Tracing changes in a minibinder against RsmD

The target was the 16S rRNA (guanine(966)-N(2))-methyltransferase RsmD from Mycoplasmatota.

Target sequence: MKIIAGKYKNKKLISFSKNTKPTASMVLEAVFNMLYTIDGIVLDLFAGSGQYGFEALSRGASFVYFNDVDKEAYRSLLVNKSNLKLKNELKITQLDYLEALKYYRKKTLFFEIVFLDPPYQFNDEMIAELLDQVSLVSKTIVLERAKKSSVITISNKKIIKEKNYGKKKIIIYQ

Starting minibinder, the first parent sequence: MEEGERLYRKAKRAVERLRKESSEEEMEKYMAFLNAFRKFLRTGGKENEELLREALSRLSAKAIVVFLEEMAR

The predicted pose of the binder on its target:
């Protein structure tokens, strides 16, 4: 896996997790093309190896919060931070996503972009709740789901993009 | 807003100056301030002003001086 564009273009990202599938570079590139400009504070809530979050840093994000409950994902994030020689451009946590959201609320954080690539086990009810909570603390939400997944609406945000890429569905709320 | 985004970019320069000597926890405070500042510049309003005041209150005097210096440039 490698960073596609920006300051860290072509730098390699490492994954120790055998249970997480990497996002295809085609999907990642398409997402960032739909977003155009990247700045401000970004959240990668189910980060894995950090493909979304590190790409955002490379493309101009001022700061990225990474979270993943998985121990090997958390380890991958730490190694990738070190390999990119990053110090205080990011914060990495290993929390359940609900505890991470509590953490951000305590800090009164508002994210320009939130990337959500939740596990397959998330059903429509869990996704709706996740979107409701995240919508309160974000400007733009990027949701990655399986292609066959339902499209869930949020009362305070519009769907501005909805596209399929292979077996994936990308929905952008704003 | 062109003026609001111009002021935001000055605040970003201040954060970049502060970054070299800052812990992760200090950087989170600067990010919270930048966040509140940009939101206030974009939208205004009493609630956003209160959030900005709260974020500002958490900054050290040293950090405030750096922000003021960049604003004056």
């Amino acid at each position: 896996m490698k960073i596609i564009a920006g300051k860290y273009k072509n730098k390699k990202l490492i994954s120790f997790s055998k249970n997480t599938k990497p996002t295809a570079s085609m999907v990642l590139e398409a997402v960032f093309n739909m977003l155009y400009t990247i700045d401000g504070i970004v959240l990668d809530l189910f980060a894995g190896s950090g493909q979304y979050g590190f790409e955002a840093l490379s493309r101009g994000a001022s700061f990225v919060y990474f979270n993943d409950v998985d121990k090997e994902a958390y380890r991958s994030l730490l190694v990738n931070k070190s390999n990119l020689k990053l110090k205080n451009e990011l914060k990495i946590t290993q929390l359940d996503y609900l505890e991470a959201l509590k953490y951000y609320r305590k800090k009164t954080l508002f994210f320009e972009i939130v990337f959500l690539d939740p596990p397959y086990q998330f059903n429509d009810e869990m996704i709706a709740e996740l979107l409701d909570q995240v919508s309160l603390v974000s400007k733009t939400i990027v949701l990655e789901r399986a292609k066959k997944s339902s499209v869930i609406t949020i009362s305070n945000k519009k769907i501005i993009k909805e596209k399929n890429y292979g077996k994936k569905k990308i929905i952008i709320y704003q | 807003m062109e003026e609001g985004e111009r002021l935001y970019r000055k605040a970003k320069r201040a954060v970049e100056r502060l970054r070299k000597e800052s812990s992760e926890e200090e950087m989170e405070k600067y990010m919270a301030f930048l966040n509140a500042f940009r939101k206030f510049l974009r939208t205004g309003g009493k609630e956003n002003e209160e959030l900005l005041r709260e974020a500002l209150s958490r900054l050290s005097a040293k950090a405030i001086v750096v922000f003021l210096e960049e604003m004056a440039r």

All structures and binding effects here were predicted from computer-generated models, and none was measured.

In this binder, E28S was predicted to reduce binding. The binder's E28, on helix 2, had hydrogen-bonded to the target's Y65 and Y103 and formed salt bridges with its K91 and K107. Serine is short and uncharged, so it probably could not serve that cluster, although the mutant could not be placed on the target reliably enough to check.

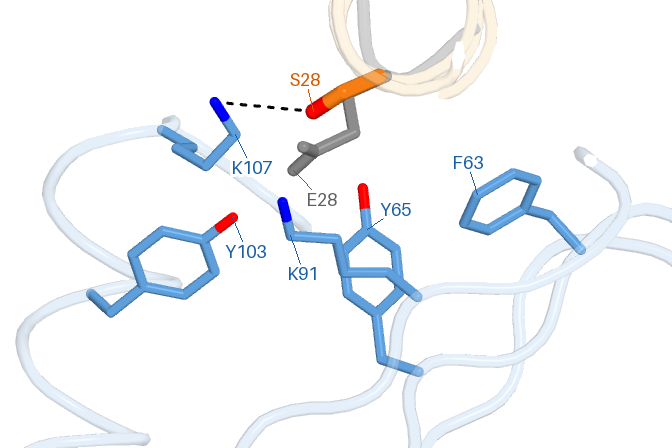
E28S beside target Y65, K91, Y103 and K107, with the old side chain in gray, the new one in orange and target residues in blue. Throughout, dashed lines are the polar contacts of just the one model drawn; the description keeps to bonds found in a majority of the models.

With Y8W/K12E/N35E, the complex was expected to be about as stable as before. On binder helix 1, W8 rested against target G40 and E12 hydrogen-bonded to target S62, where the old residues had only grazed the surface. On helix 2, E35 traded a hydrogen bond to the target backbone at F110 for one at I41, but brought its negative charge near target E112. Gains and costs may have cancelled, and the parent sequence was kept.

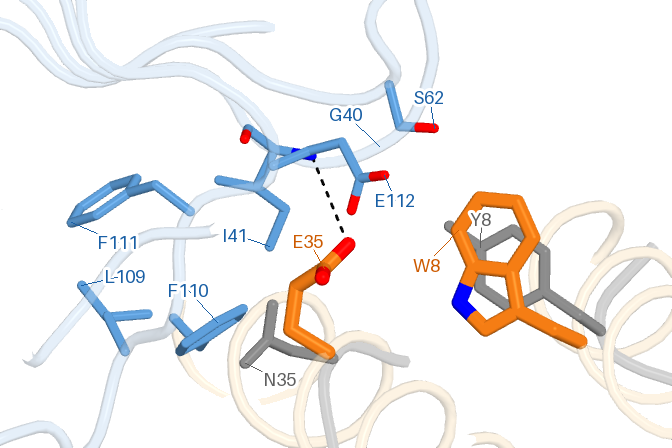
N35E and Y8W with target G40, I41, S62, F110 and E112.

On the next prediction, R58D made little difference to binding. The arginine, on binder helix 3, had only brushed target K107 and T108, and the aspartate found no lasting partner. There was apparently little to lose here at this stage.

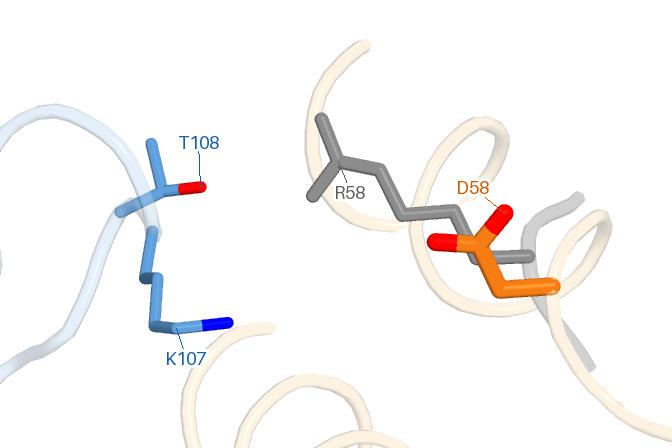
R58D near target K107 and T108.

The R19S/E28V/M31W mutant was predicted to bind far more weakly than the parent sequence, and its placement was uncertain. Binder R19, on helix 1, had hydrogen-bonded to target S62 and N88, while M31, on helix 2, had lain against target I41 and F63. Shortening R19, removing the charge of E28 and crowding the M31 site could each have contributed.

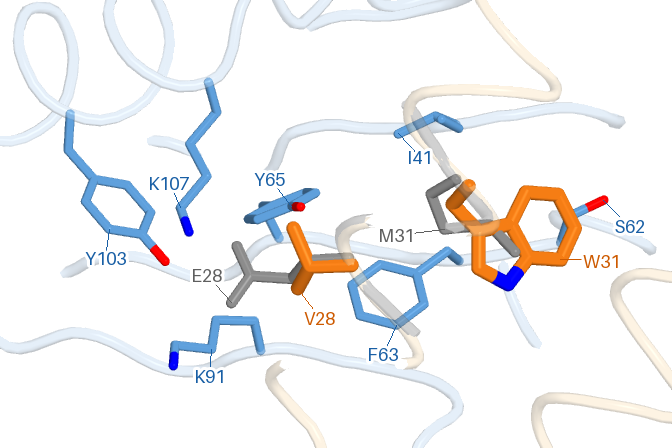
E28V and M31W overlaid on the parent pose, with target I41, F63, Y65, K91, Y103 and K107.

R42P lowered predicted binding. Binder R42 had formed a salt bridge with target E112, despite sitting near the positive K139, whereas proline made no stable contact. Proline also lacks the backbone NH that a helix uses for hydrogen bonding, so it may have disturbed helix 2 as well.

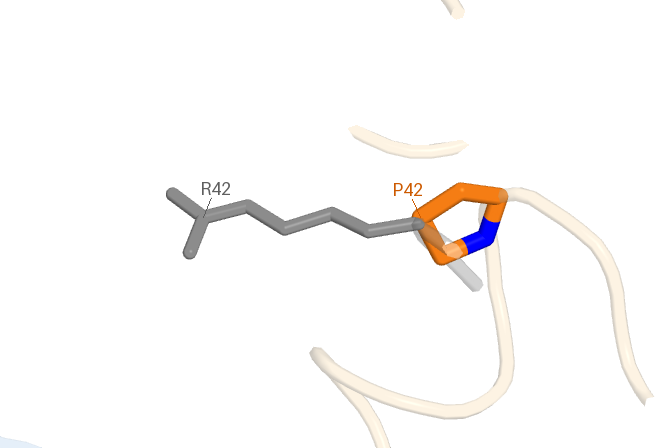
R42P, with the old binder overlaid on the new pose and no target residue close enough to draw.

Once the binder acquired Y8M, the modelled complex was much less stable, with no dependable binding position. Y8 had made only glancing contact with target G40 and S62, so the contacts did not explain the drop. Tryptophan had been tolerated here alongside other changes, which hints that an aromatic ring helps support the binder itself.

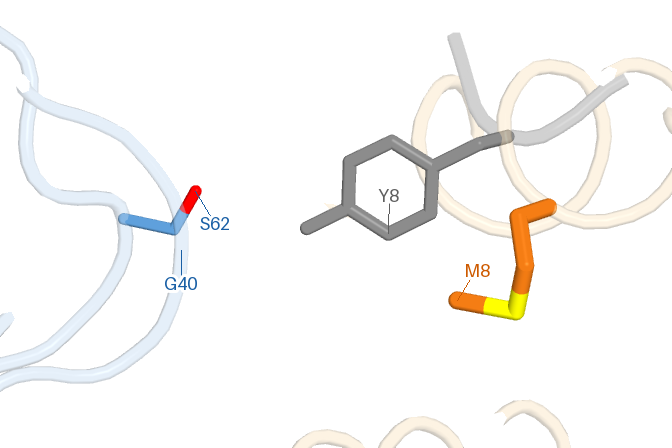
Y8M next to target G40 and S62.

According to the prediction, N35S made binding much stronger. Like the asparagine, the binder's new serine lay against target F110 and hydrogen-bonded to its backbone, but it gave up the contact with I41. Elsewhere, binder M27, K39 and R42 gained contacts with target F63, F110 and K139, respectively, while E28 lost its salt bridge to K107. A smaller side chain may have let helix 2 settle more snugly while keeping the hydrogen bond. This mutant became the parent sequence.

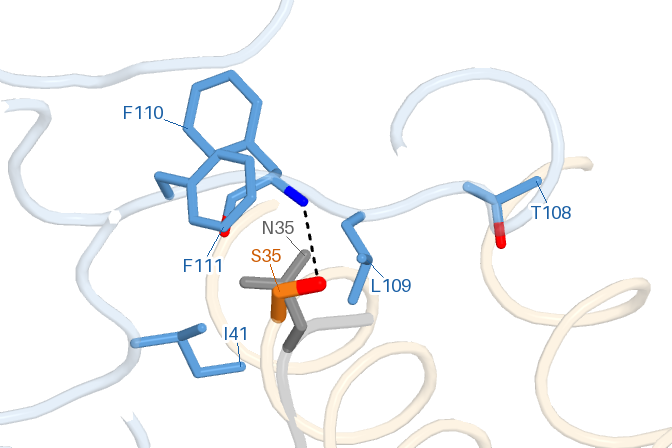
N35S among target I41, T108, L109, F110 and F111.

For the R38L mutant, computed binding was far weaker than that of the new parent sequence. Binder R38, on helix 2, had formed salt bridges with target D39 and E112, and leucine hardly reached E112. Binder K12 picked up a salt bridge to D39, but that did not make up the loss. This acidic patch seemed to need a long, positive side chain at position 38.

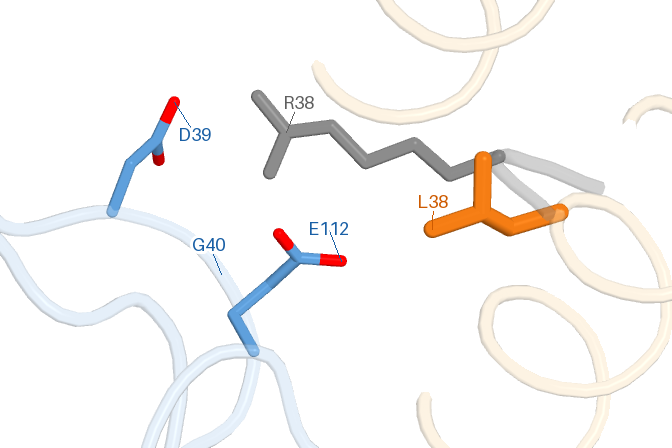
R38L facing target D39, G40 and E112.

In this binder, K39R/L51R/S60G left predicted binding about the same. R39, on helix 2, leaned on target F110 as the lysine had. Binder positions 51, on helix 3, and 60, in a loop, had no persistent target contact before or after, which probably explains their tolerance.

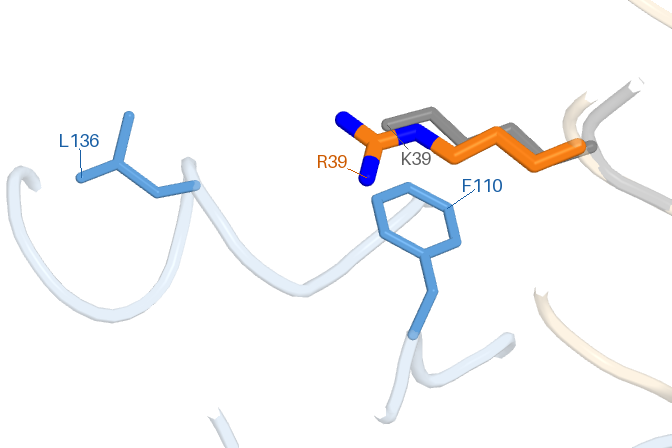
K39R with target F110 and L136.

With K39R alone, the complex was also expected to be as stable as before. Lysine and arginine both have long stalks that can lie against an aromatic ring, and either appeared to suit target F110. The parent sequence kept its lysine.

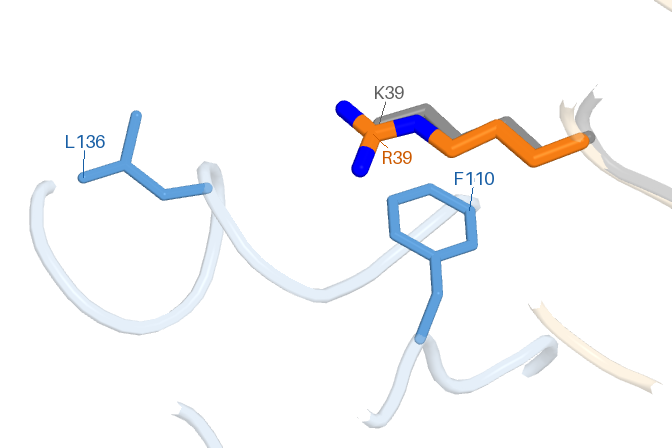
K39R as a single change, beside target F110 and L136.

The prediction for K20E/S22A/A36Q was stronger binding. On binder helix 2, A36 had made no lasting contact, but the longer, polar Q36 lay against target T108 and hydrogen-bonded to its backbone. Binder E54 also gained a hydrogen bond to T108. Meanwhile, E20 lost the lysine's faint contact with target N88, and A22, in the loop after helix 1, lost a backbone hydrogen bond to the same residue. The new grip on T108 was a plausible cause, though no change was tested alone. All three were carried into the parent sequence.

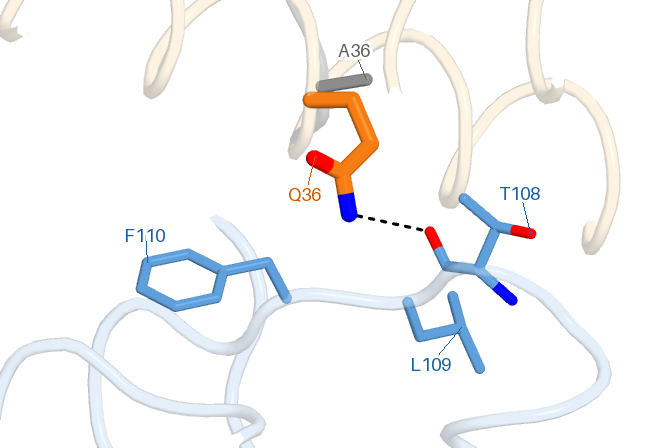
A36Q alongside target T108, L109 and F110.

The M31Y/R38Y/A55Q mutant fell far below that parent sequence in predicted binding. Binder Y31 kept the contacts with target I41 and F63 and added a hydrogen bond to the S62 backbone, while Q55, on helix 3, hydrogen-bonded to target T108. However, Y38 exchanged the salt bridges to target D39 and E112 for packing against F110 and K139, and binder R19 lost part of its hold on N88. Given the R38L result, the missing arginine was the likeliest culprit.

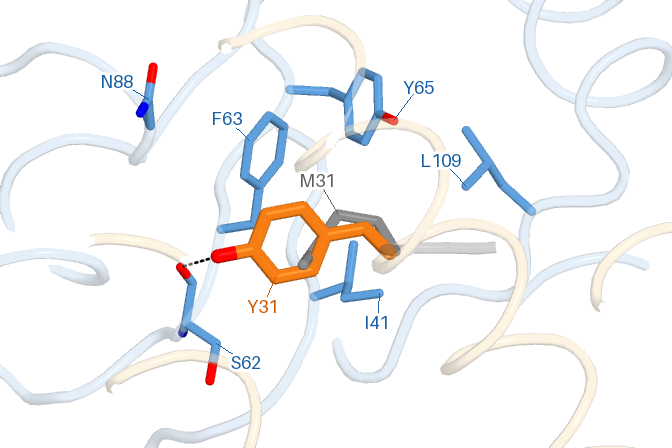
M31Y with target I41, S62, F63 and Y65.

E28K/Q36F/R38E sharply reduced predicted binding and left the binder without a convincing position. In the parent's arrangement, K28 would have faced the target's positive K91 and K107, and E38 its negative D39 and E112, turning attraction into likely repulsion. F36 also lacked the amide with which glutamine had bonded to target T108.

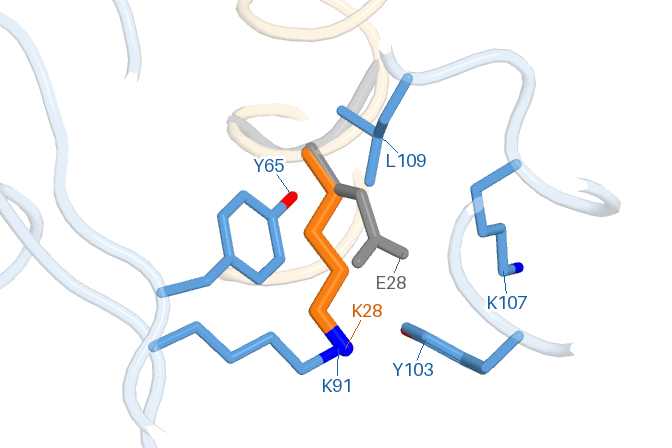
E28K overlaid on the parent pose, near target Y65, K91, Y103 and K107.

When the binder took on A22S/L34K/Q36A, the computed complex was far less stable. S22 recovered its backbone hydrogen bond to target N88, and K34, on helix 2, reached target S62, where leucine had had no regular partner. But A36 no longer held target T108, and binder E54 and R58 lost their hydrogen bonds to it too. That supported a role for Q36, although replacing a hydrophobic leucine with lysine could also have unsettled the binder's fold.

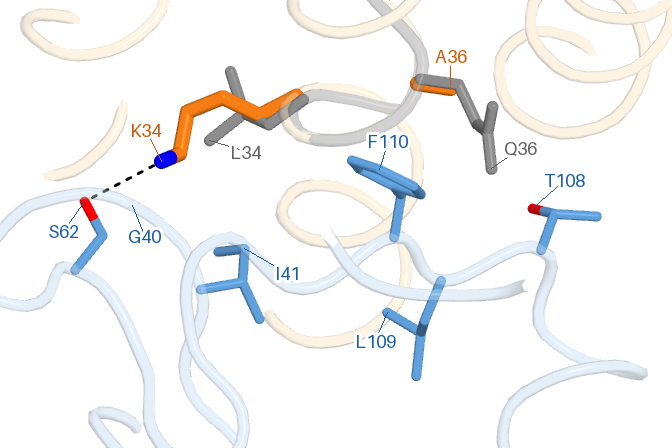
Q36A and L34K with target I41, S62, T108 and F110.

On the next prediction, M27I/A32M/R38F made binding much weaker. Along binder helix 2, I27 kept methionine's contacts with target F63 and N88, and M32 pressed against target K107 and L109, which alanine had only skimmed. F38 found no stable partner in place of the salt bridges, and binder Q36, L51 and E54 each lost contact they had made with target T108. Losing R38 probably mattered again, and the bulkier M32 may have nudged the binder away from T108.

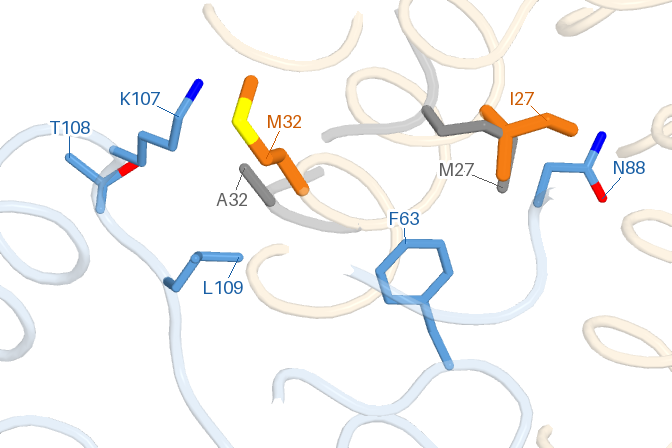
A32M and M27I among target F63, N88, K107, T108 and L109.

Modelled binding of the R19H/E28H/A32L mutant was far weaker than that of the parent sequence, and no trustworthy arrangement emerged. Histidine has neither the reach that binder R19 used at target S62 and N88 nor the negative charge that E28 offered target K91 and K107. L32 also added bulk near target L109. The individual effects could not be separated.

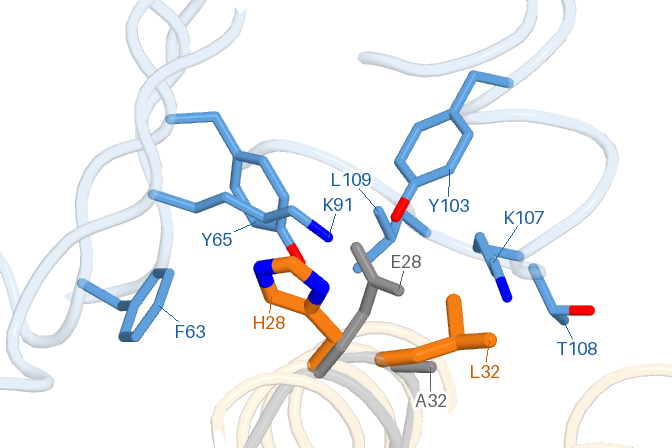
E28H and A32L overlaid on the parent pose, with target Y65, K91, Y103, K107 and L109.

In this binder, A22F did not appreciably alter predicted binding. Alanine had scarcely touched target N88, and F22 hydrogen-bonded to it through the binder's backbone, which needs no particular side chain. New contacts elsewhere, including a salt bridge from binder K12 to target D39, brought no clear benefit, so alanine stayed.

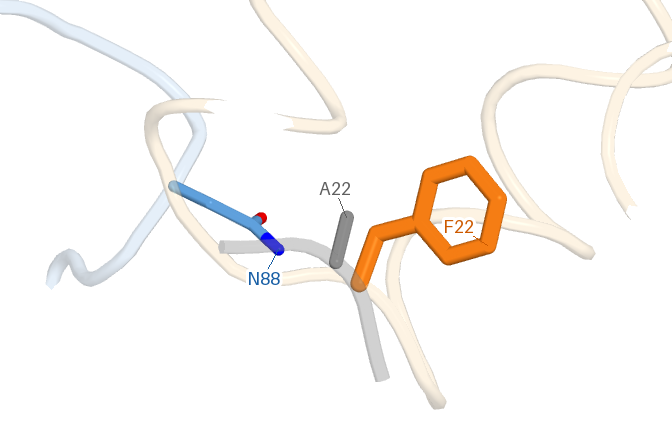
A22F beside target N88.

When K39R was introduced into the current parent sequence, the complex was again expected to be as stable as before. The binder's arginine simply took over the lysine's contact with target F110, and the change was not kept.

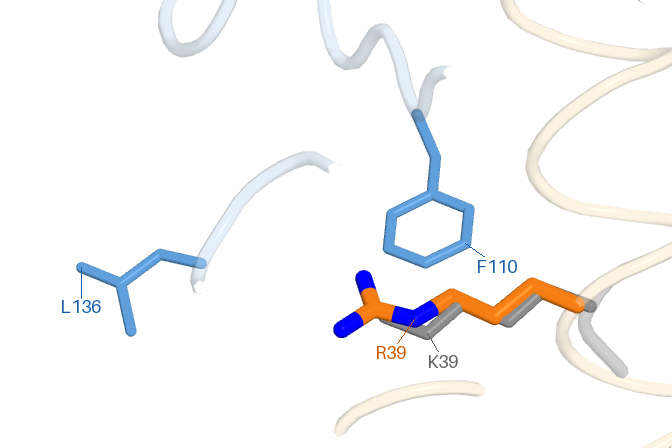
K39R in the later parent sequence, with target F110 and L136.

The best design overall carried K20E/S22A/N35S/A36Q. It was predicted to bind far better than the starting minibinder, with a confidently modelled interface.

Final sequence: MEEGERLYRKAKRAVERLREEASEEEMEKYMAFLSQFRKFLRTGGKENEELLREALSRLSAKAIVVFLEEMAR

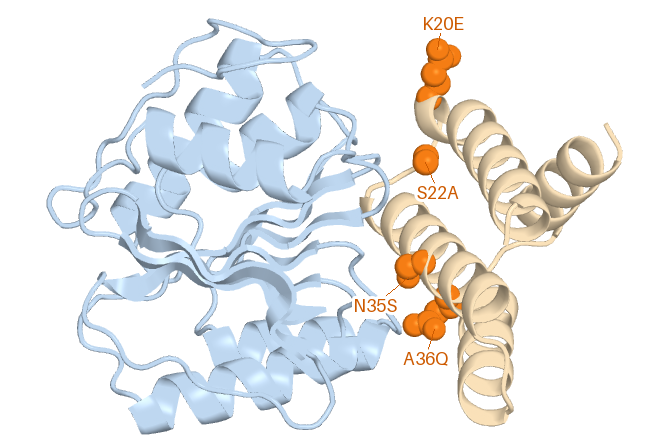
The final complex, with the target in pale blue, the binder in pale orange and side chains that differ from the start as orange spheres.

Against this target, the predictions favored a binder whose helix 2 matched two oppositely charged patches. Position 28 called for glutamate, facing target K91, K107, Y65 and Y103. Positions 38 and 42 called for arginine, with R38 reaching target D39 and E112 and R42 also pairing with E112. Between those patches, the preferred design placed methionines 27 and 31 on the target's hydrophobic surface around F63 and I41, a small hydrogen-bonding serine at 35 against F110, and a lysine at 39, where arginine served equally well. Glutamine 36, with help from helix 3, held target T108, and R19 held S62 and N88, though the evidence for both came from combined changes.

The predictions argued against removing or reversing the charge at binder position 28 or 38, putting proline at 42, or replacing the aromatic residue at 8 with methionine. Larger residues at 31 and 32 appeared only in poorer mutants with other likely faults, so they remained unproven. Extra contacts elsewhere never made up for the loss of R38.